# Nanobody replacements against an Amycolatopsis winged helix-turn-helix protein

The site on this winged helix-turn-helix domain-containing protein from Amycolatopsis posed a mixed chemical problem. Its helices presented leucine, methionine and tryptophan among several arginines, so a binder had to cover nonpolar surface while accommodating positive charge. All structures were computed, and every gain or loss in binding was predicted rather than measured.

Target sequence: MTDVIERTPSQEPVVRVQGLEMNLRTGKVRLRGEAVHLTPTEFRLLRMLMLNPNRVSPGWLLERALGGDSRKVRFYVGRLRRKLGDRHHVLIRTAHGAGYRLAGRTASP

Starting nanobody: QVQLVESGGGLVQPGRSLRLSCAASGYTLGNYDTAWYRQAPGKQRELVASILSGIGPAYADSVKGRFTISRDNGKNTVYLQMNSLKPEDTAVYYCNVNFTGYWGQGTQVTVSS

In silico complex, binder last:
């Protein structure tokens, strides 16, 4: 028995969420048109969050991706928040006990 | 255009094994993070296992030691070997590339006596 995927993932090299724009091919990141310079580690973390907006990236996954523990994940999330001007943690949200998510596009509230 | 085809689900007794397959076309899987998610009736879809590009596999605690994710780059296919299956593993299983929000129909796994 073969299950066929009815929906195909986007092949576009650019992901956009809440004023963030990431080119997956070049690695260039912009926030509301302004370039944001990320280290490779910060880029991987942001990419993981941007590709699945509003969904929690579990702590165990992020720990593996960063090669560390929850302290290392918290450290890099903090660095991303600062570089993105997310001082009120409204863009990158903590899901306490579970991980982190990027607030996705919603048409209203 | 990427297409992902899940297969290998079925009805099995507790303690038995299944191997799920996810065949890809349009992309080379080795260039991307790949993942298996599952969704049980009435529950939210959850990440079960992933191969992180350049890093390797990662697992949710609920399946660690029982499930193994692997990839055959020659066949452009990712697998989920599921051992020691339990009734709580009953779900539709979906493969995914780069943790996107796009989903296919998945493959049903039912663990029941």
């Amino acid at each position: 028995m073969t299950d066929v995927i009815e929906r195909t993932p986007s092949q576009e090299p650019v992901v956009r969420v809440q004023g963030l724009e990431m080119n997956l091919r070049t690695g260039k990141v912009r926030l509301r048109g302004e370039a944001v310079h990320l280290t490779p580690t910060e880029f991987r973390l942001l990419r993981m969050l941007m590709l699945n907006p509003n969904r929690v990236s579990p702590g165990w996954l992020l720990e593996r991706a960063l090669g560390g523990d929850s302290r290392k994940v918290r450290f890099y999330v903090g660095r991303l928040r600062r570089k993105l001007g997310d001082r009120h943690h409204v863009l990158i949200r903590t899901a306490h006990g579970a991980g982190y998510r990027l607030a996705g596009r919603t048409a209203s509230p | 255009q990427v297409q992902l085809v899940e297969s290998g689900g079925g009805l099995v007794q507790p303690g038995r094994s299944l191997r799920l397959s996810c065949a890809a076309s349009g992309y080379t899987l080795g260039n991307y993070d790949t993942a298996w998610y599952r969704q049980a009736p009435g529950k939210q879809r959850e990440l079960v296992a992933s191969i992180l590009s350049g890093i390797g596999p990662a697992y949710a605690d609920s399946v660690k030691g029982r499930f193994t994710i692997s990839r055959d780059n020659g066949k452009n296919t990712v697998y989920l070997q599921m051992n020691s299956l339990k009734p709580e593993d009953t779900a539709v299983y979906y493969c995914n590339v780069n943790f996107t929000g796009y989903w296919g129909q998945g493959t049903q796994v039912t663990v029941s006596s």

Numbering is sequential along each chain and follows no antibody scheme. Residues belong to the binder unless identified as the target's.

In the starting model, CDR2 lay against target R44, W60, L61, R64 and A65, while framework L47 and A60 also met target W60. D33 in CDR1 formed salt bridges with target R44 and R47, and CDR3 reached target M48, L51 and L61. Each candidate was built on the best design so far and compared with it.

## 1. A58→Y

Predicted affinity for the target after A58→Y was reduced. The CDR2 alanine had nestled against target W60 and R64, and with tyrosine the binder could not be placed reliably. The space that held a methyl group was probably too small for a phenol ring.

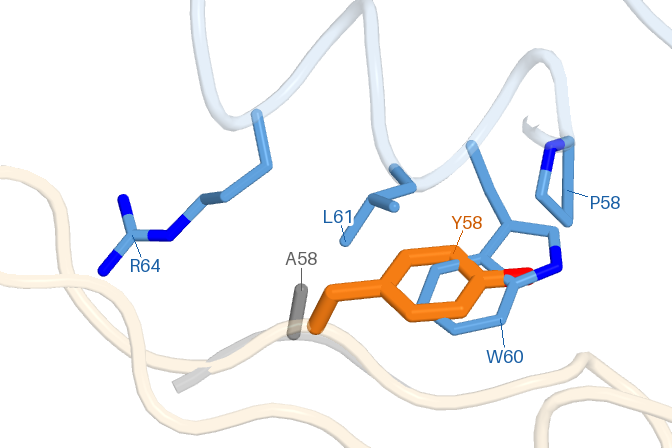
A58→Y is overlaid on the earlier pose, with the old side chain gray, the new one orange, and target P58, W60, L61 and R64 blue. Throughout, dashed lines are the polar contacts of just the one model drawn; the discussion ignores those that don't recur across predictions.

## 2. S50→L

S50→L, applied to the starting design, yielded a looser predicted binder. The CDR2 serine had only grazed target L61. Leucine might have extended that nonpolar contact, but no dependable complex emerged, suggesting little room for its branched side chain.

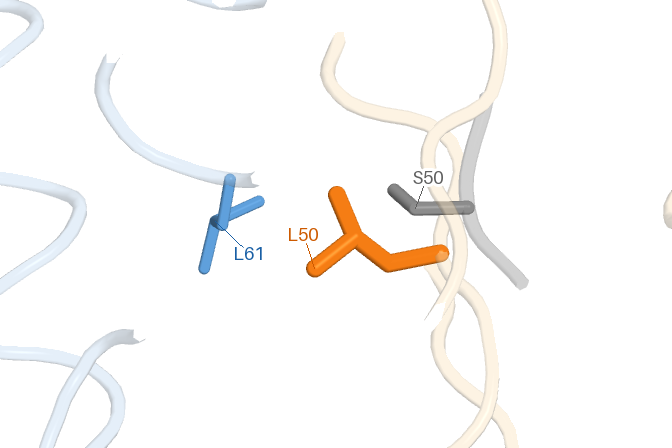
S50→L is shown beside target L61.

## 3. L52→Y/G101→N/Y102→D

For L52→Y/G101→N/Y102→D, the computed binding verdict was unfavorable. L52 in CDR2 had rested on target L61, R64 and A65. In CDR3, G101 had brushed target L51 and N52, and Y102 had lacked a regular partner. The candidate's placement was uncertain. Disturbing the leucine's fit was a plausible cause, although the three replacements could not be separated.

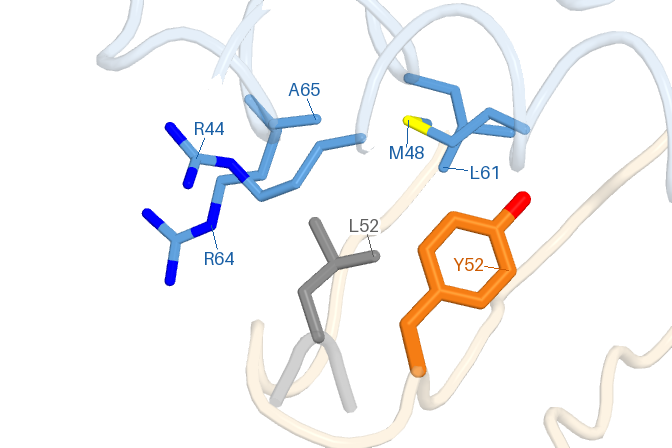
L52→Y is shown among target R44, M48, L61, R64 and A65.

## 4. S53→I/A58→G

With S53→I/A58→G in CDR2, modelled binding was weaker than for the starting design. S53 had shared a backbone hydrogen bond with target R44, and A58 had contacted target W60 and R64. Isoleucine added branching near the backbone while glycine removed a contacting methyl group. Either could have left the binder without a well-defined position.

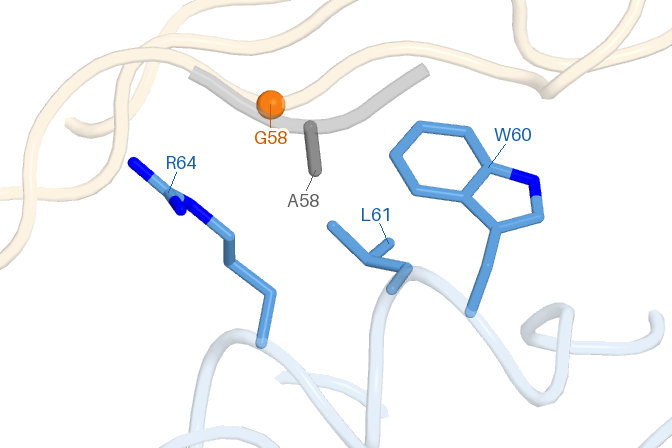
A58→G is shown with target W60, L61 and R64.

## 5. P57→R

The P57→R candidate, set against the starting design, was a weaker predicted binder. The CDR2 proline had made a backbone hydrogen bond to target R64, and no trustworthy arrangement was found with arginine. The proline ring may have held the loop in shape for that bond, and a positive charge near target R64 may also have been unwelcome.

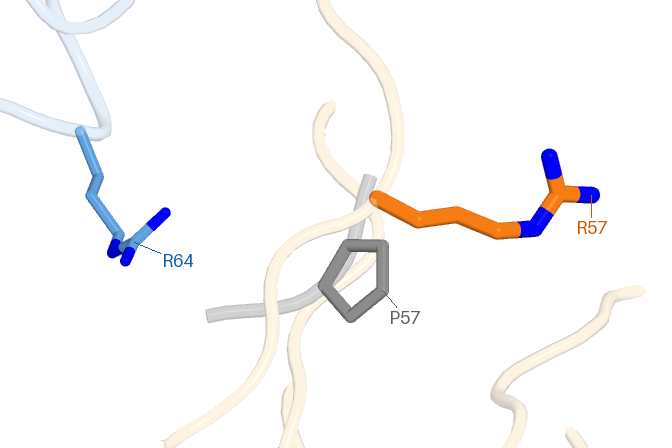
P57→R is shown next to target R64.

## 6. F99→Q

Predicted affinity after F99→Q was improved. The CDR3 phenylalanine had lain against target M48 and L61, whereas glutamine only skimmed target L51 in a repositioned binder. Those contacts did not explain the gain, though the ring may have enforced a less favorable orientation. This became the best design so far.

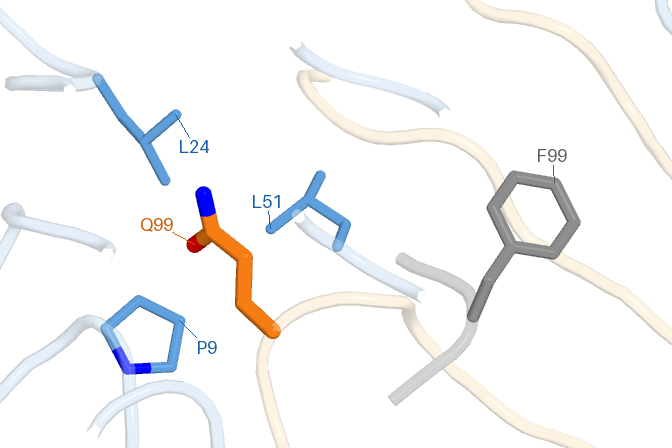
F99→Q is shown near target P9, L24 and L51, with the old binder overlaid on the new pose.

## 7. Y27→L/Q99→G

Applying Y27→L/Q99→G yielded a tighter predicted binder. Position 27 in CDR1 made no consistent contact before or after, and G99 touched target L51 as lightly as glutamine had. A smaller, more flexible residue at 99 may have eased the CDR3 turn, but the contacts gave no clear reason and neither replacement was isolated. Both were carried forward.

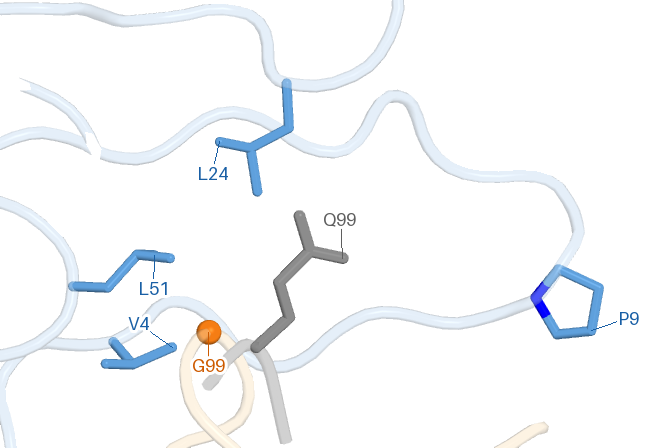
Q99→G is shown with target V4, P9, L24 and L51.

## 8. D33→W/Y102→W

The computed binding verdict on D33→W/Y102→W was strongly unfavorable. In the best design so far, D33 formed a salt bridge with target R47, while Y102 had no lasting contact. The candidate could not be positioned with confidence. Trading the carboxylate for a bulky neutral ring was the likelier cause, though W102 may have contributed.

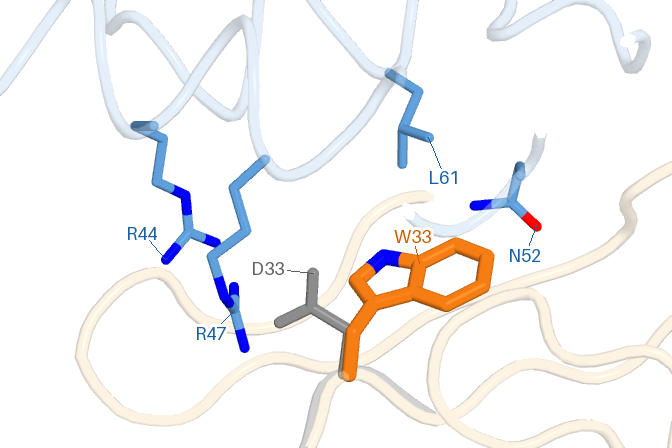
D33→W is overlaid on the earlier pose near target R44, R47, N52 and L61.

## 9. Y59→K

With Y59→K in place, predicted binding was far weaker than for the best design so far. The CDR2 tyrosine had made only glancing contact with target W60, too little to explain why no reliable complex remained. Lysine may have been repelled by the arginine-rich site, or may have given the loop less nonpolar support.

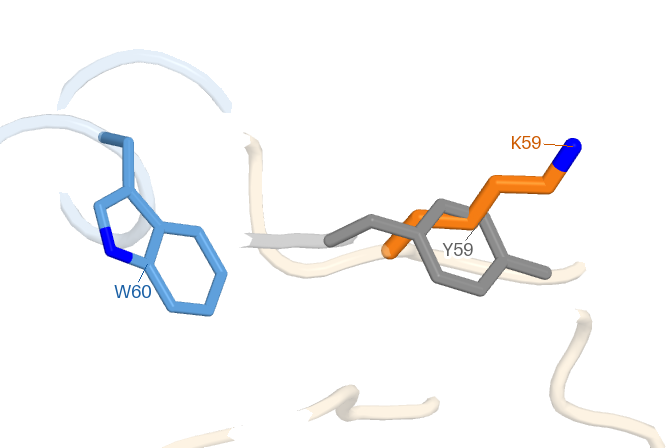
Y59→K is overlaid on the earlier pose beside target W60.

## 10. A58→G

The A58→G candidate, set against the best design so far, was a far weaker binder in the model. Glycine removed the methyl group lying against target W60 and R64 and freed the backbone, and the binder's placement became uncertain. Together with the tyrosine result, this suggested that position 58 needed a side chain, but a small one.

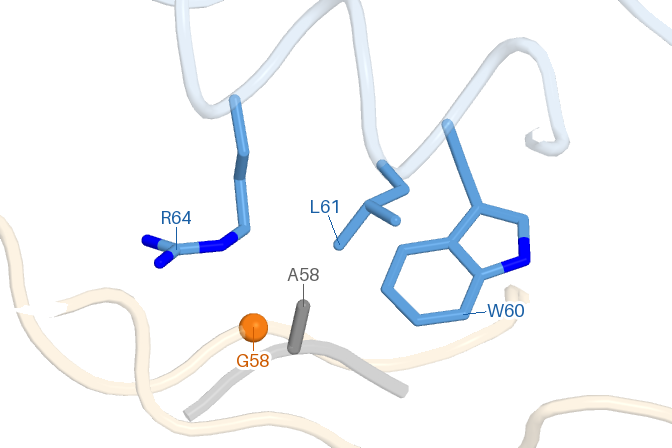
A58→G is shown against target W60, L61 and R64.

## 11. L52→F/P57→T/T100→I

Expected affinity after L52→F/P57→T/T100→I was greatly reduced. L52 had fitted against target L61, R64 and A65, and the P57 backbone had hydrogen-bonded to target R64. T100 in CDR3 had no stable partner. No convincing complex was obtained, and the two CDR2 replacements were the natural suspects, although neither was tested alone.

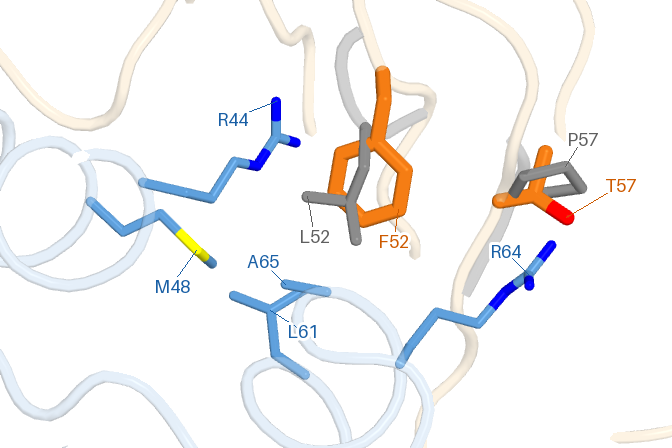
L52→F/P57→T is overlaid on the earlier pose with target R44, M48, L61, R64 and A65.

## 12. Y32→D/I55→Y/T100→K

Y32→D/I55→Y/T100→K, applied to the best design so far, yielded a much looser predicted binder. Only I55 in CDR2 had been in steady contact, lying against target R44, R64 and A65. The new complex was poorly defined. Tyrosine may have fitted badly there, but the charges added to CDR1 and CDR3 could also have mattered.

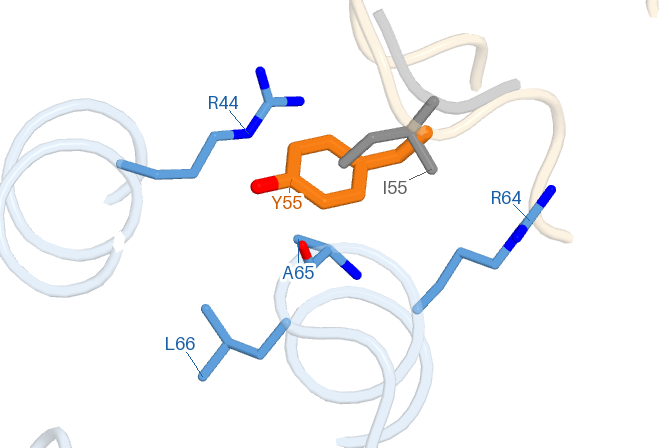
I55→Y is overlaid on the earlier pose near target R44, R64, A65 and L66.

## 13. I55→M

For I55→M, the predicted binding verdict was strongly unfavorable. Methionine kept the position nonpolar, yet the binder no longer settled into a dependable orientation. This suggested that the surface formed by target R44, R64 and A65 favored the compact, branched shape of isoleucine over a longer, more flexible chain.

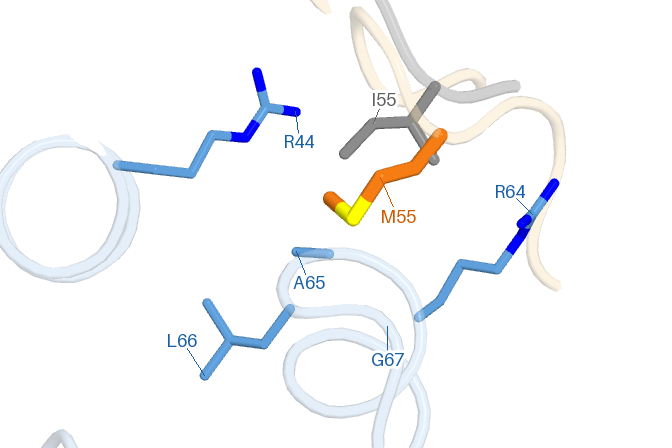
I55→M is overlaid on the earlier pose with target R44, R64, A65, L66 and G67.

## 14. S53→W

With S53→W in place, computed binding was weaker than for the best design so far. Tryptophan lay against target F43 and R47, but the binder moved and the backbone hydrogen bond to target R44 disappeared. A hydrogen bond from N98 to target N52 was also lost. The new ring contacts apparently did not repay those losses.

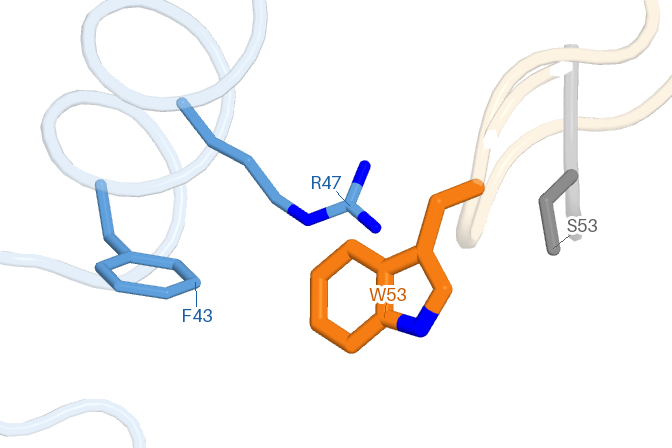
S53→W is shown with target F43 and R47.

## 15. P57→M/N96→D/Y102→I

Compared with the best design so far, the P57→M/N96→D/Y102→I candidate was a far weaker predicted binder. P57 had supplied its backbone hydrogen bond to target R64, whereas in CDR3, N96 had just reached target N52 and Y102 had no persistent contact. The binder could not be located reliably. Losing proline's rigidity fitted the earlier results, but the other replacements could not be excluded.

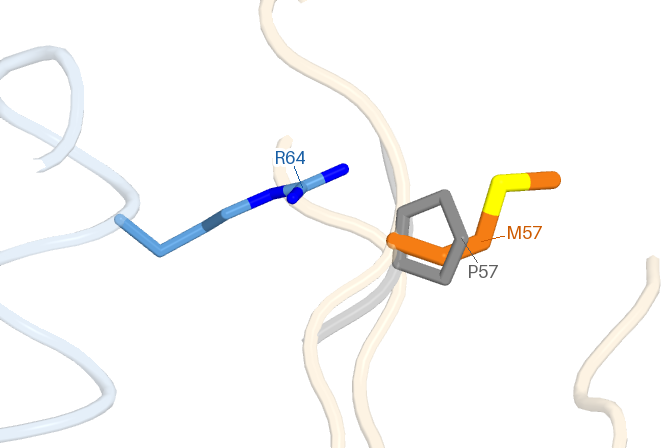
P57→M is shown beside target R64.

## 16. N98→F

Predicted affinity after N98→F was improved. The CDR3 asparagine had contacted target L51 and hydrogen-bonded to target N52. Phenylalanine instead lay against target M48, N52 and L61, and as the binder shifted, I55 gained a backbone hydrogen bond to target R64.

Covering the nonpolar patch probably outweighed the lost polar bond. F99 had once reached target M48 and L61 too, so position 98 seemed the better place from which to present a ring. F98 was carried forward.

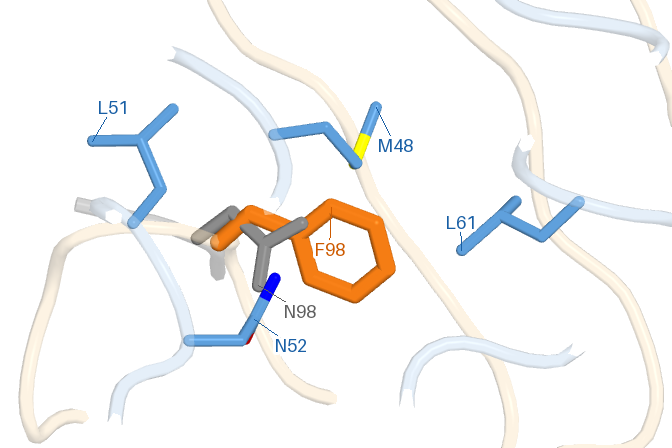
N98→F is shown among target M48, L51, N52 and L61.

## 17. L52→M/F98→Y

Applying L52→M/F98→Y yielded a much looser binder in the prediction. M52 kept target L61 but exchanged target R64 and A65 for target M48. Y98 left target M48 and L61 and lay against target L51 and N52, perhaps because its hydroxyl was costly to bury. The binder also moved, bringing framework R45 close to the like charge of target R55. Either replacement could have driven the rearrangement.

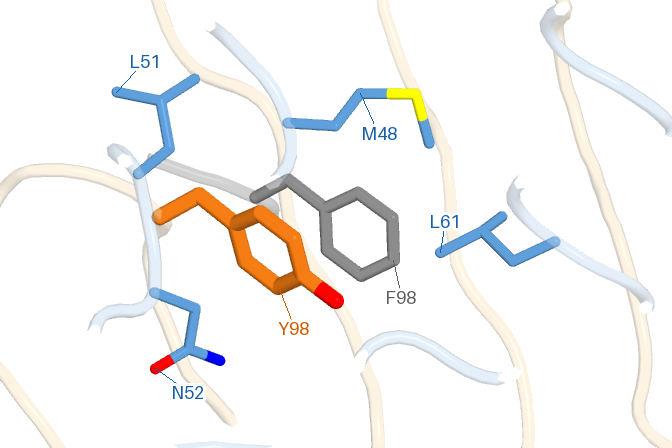
F98→Y is shown with target M48, L51, N52 and L61.

## 18. D33→W/G56→Y

The modelled binding verdict on D33→W/G56→Y was strongly unfavorable. Tryptophan again removed the charge paired with target R47, and tyrosine added bulk where the CDR2 glycine had grazed target R64. No credible binding geometry emerged. A second large loss involving W33 pointed toward the salt bridge, though an accompanying replacement again clouded the attribution.

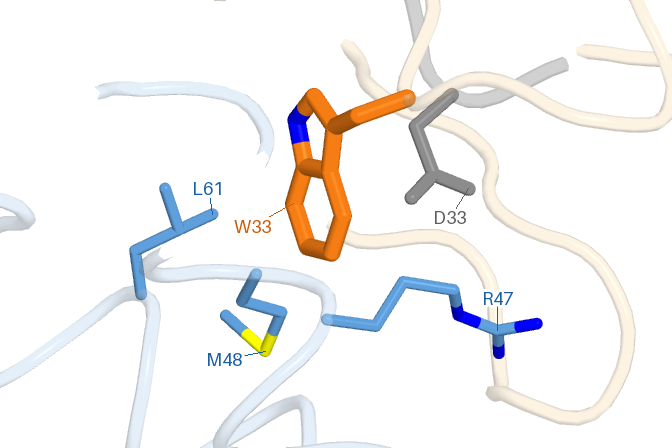
D33→W is shown near target R47, M48 and L61.

## 19. L27→F/Y59→L/Y102→N

With L27→F/Y59→L/Y102→N in place, predicted binding was stronger than for the best design so far. L27 had made no regular contact, but after a shift of the binder both F27 and Y32 rested on target P9. L59 retained tyrosine's light touch on target W60, and N102 newly brushed target R7. Aromatic rings often pair well with proline, which offered a plausible explanation without isolating F27. All three replacements were kept.

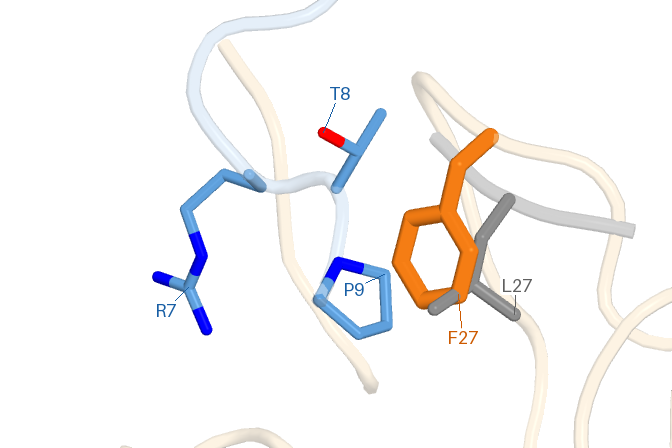
L27→F is shown with target R7, T8 and P9.

## The best design overall

Candidate 19 was the best overall, with a confidently modelled interface and far stronger predicted binding than the start. Its net replacements were Y27→F/Y59→L/N98→F/F99→G/Y102→N.

Final nanobody: QVQLVESGGGLVQPGRSLRLSCAASGFTLGNYDTAWYRQAPGKQRELVASILSGIGPALADSVKGRFTISRDNGKNTVYLQMNSLKPEDTAVYYCNVFGTGNWGQGTQVTVSS

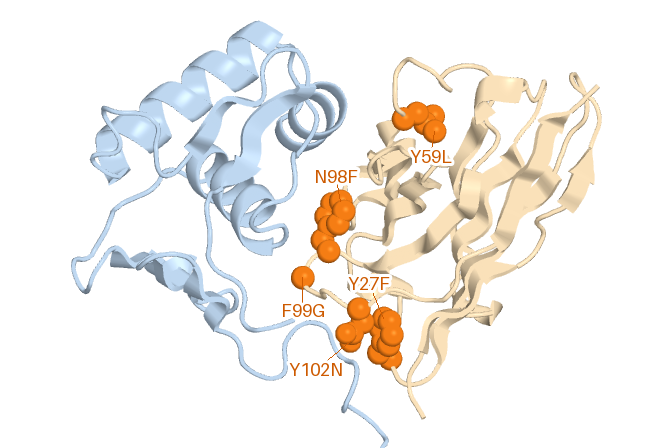
The final complex is shown with the target pale blue, the binder pale orange, and side chains that differ from the start as orange spheres.

## What this target wanted from a binder

The predictions favored a closely fitted CDR2. L52 and I55 supplied branched aliphatic surface around target L61, R64 and A65, and the small A58 sat against target W60 and R64. I55 and the rigid P57 made backbone hydrogen bonds to target R64. Framework L47 and A60, never varied, also covered target W60, while the acidic D33 paired with target R47. Single replacements supported the preferences at 55, 57 and 58, whereas those at 33 and 52 rested on combinations.

In CDR3, the predictions favored phenylalanine at 98, finally against target M48, L51, N52 and L61, and less bulk at 99, where glycine shared a backbone-to-backbone hydrogen bond with target L51. The rings of F27 and Y32, together with V97, covered target P9.

The models argued against larger residues at 50 and 53, either tyrosine or glycine at 58, positive charge at 57 or 59, and candidates that gave up the acid at 33. They also discouraged treating nonpolar side chains as interchangeable, since even methionine for isoleucine at 55 sharply lowered predicted binding.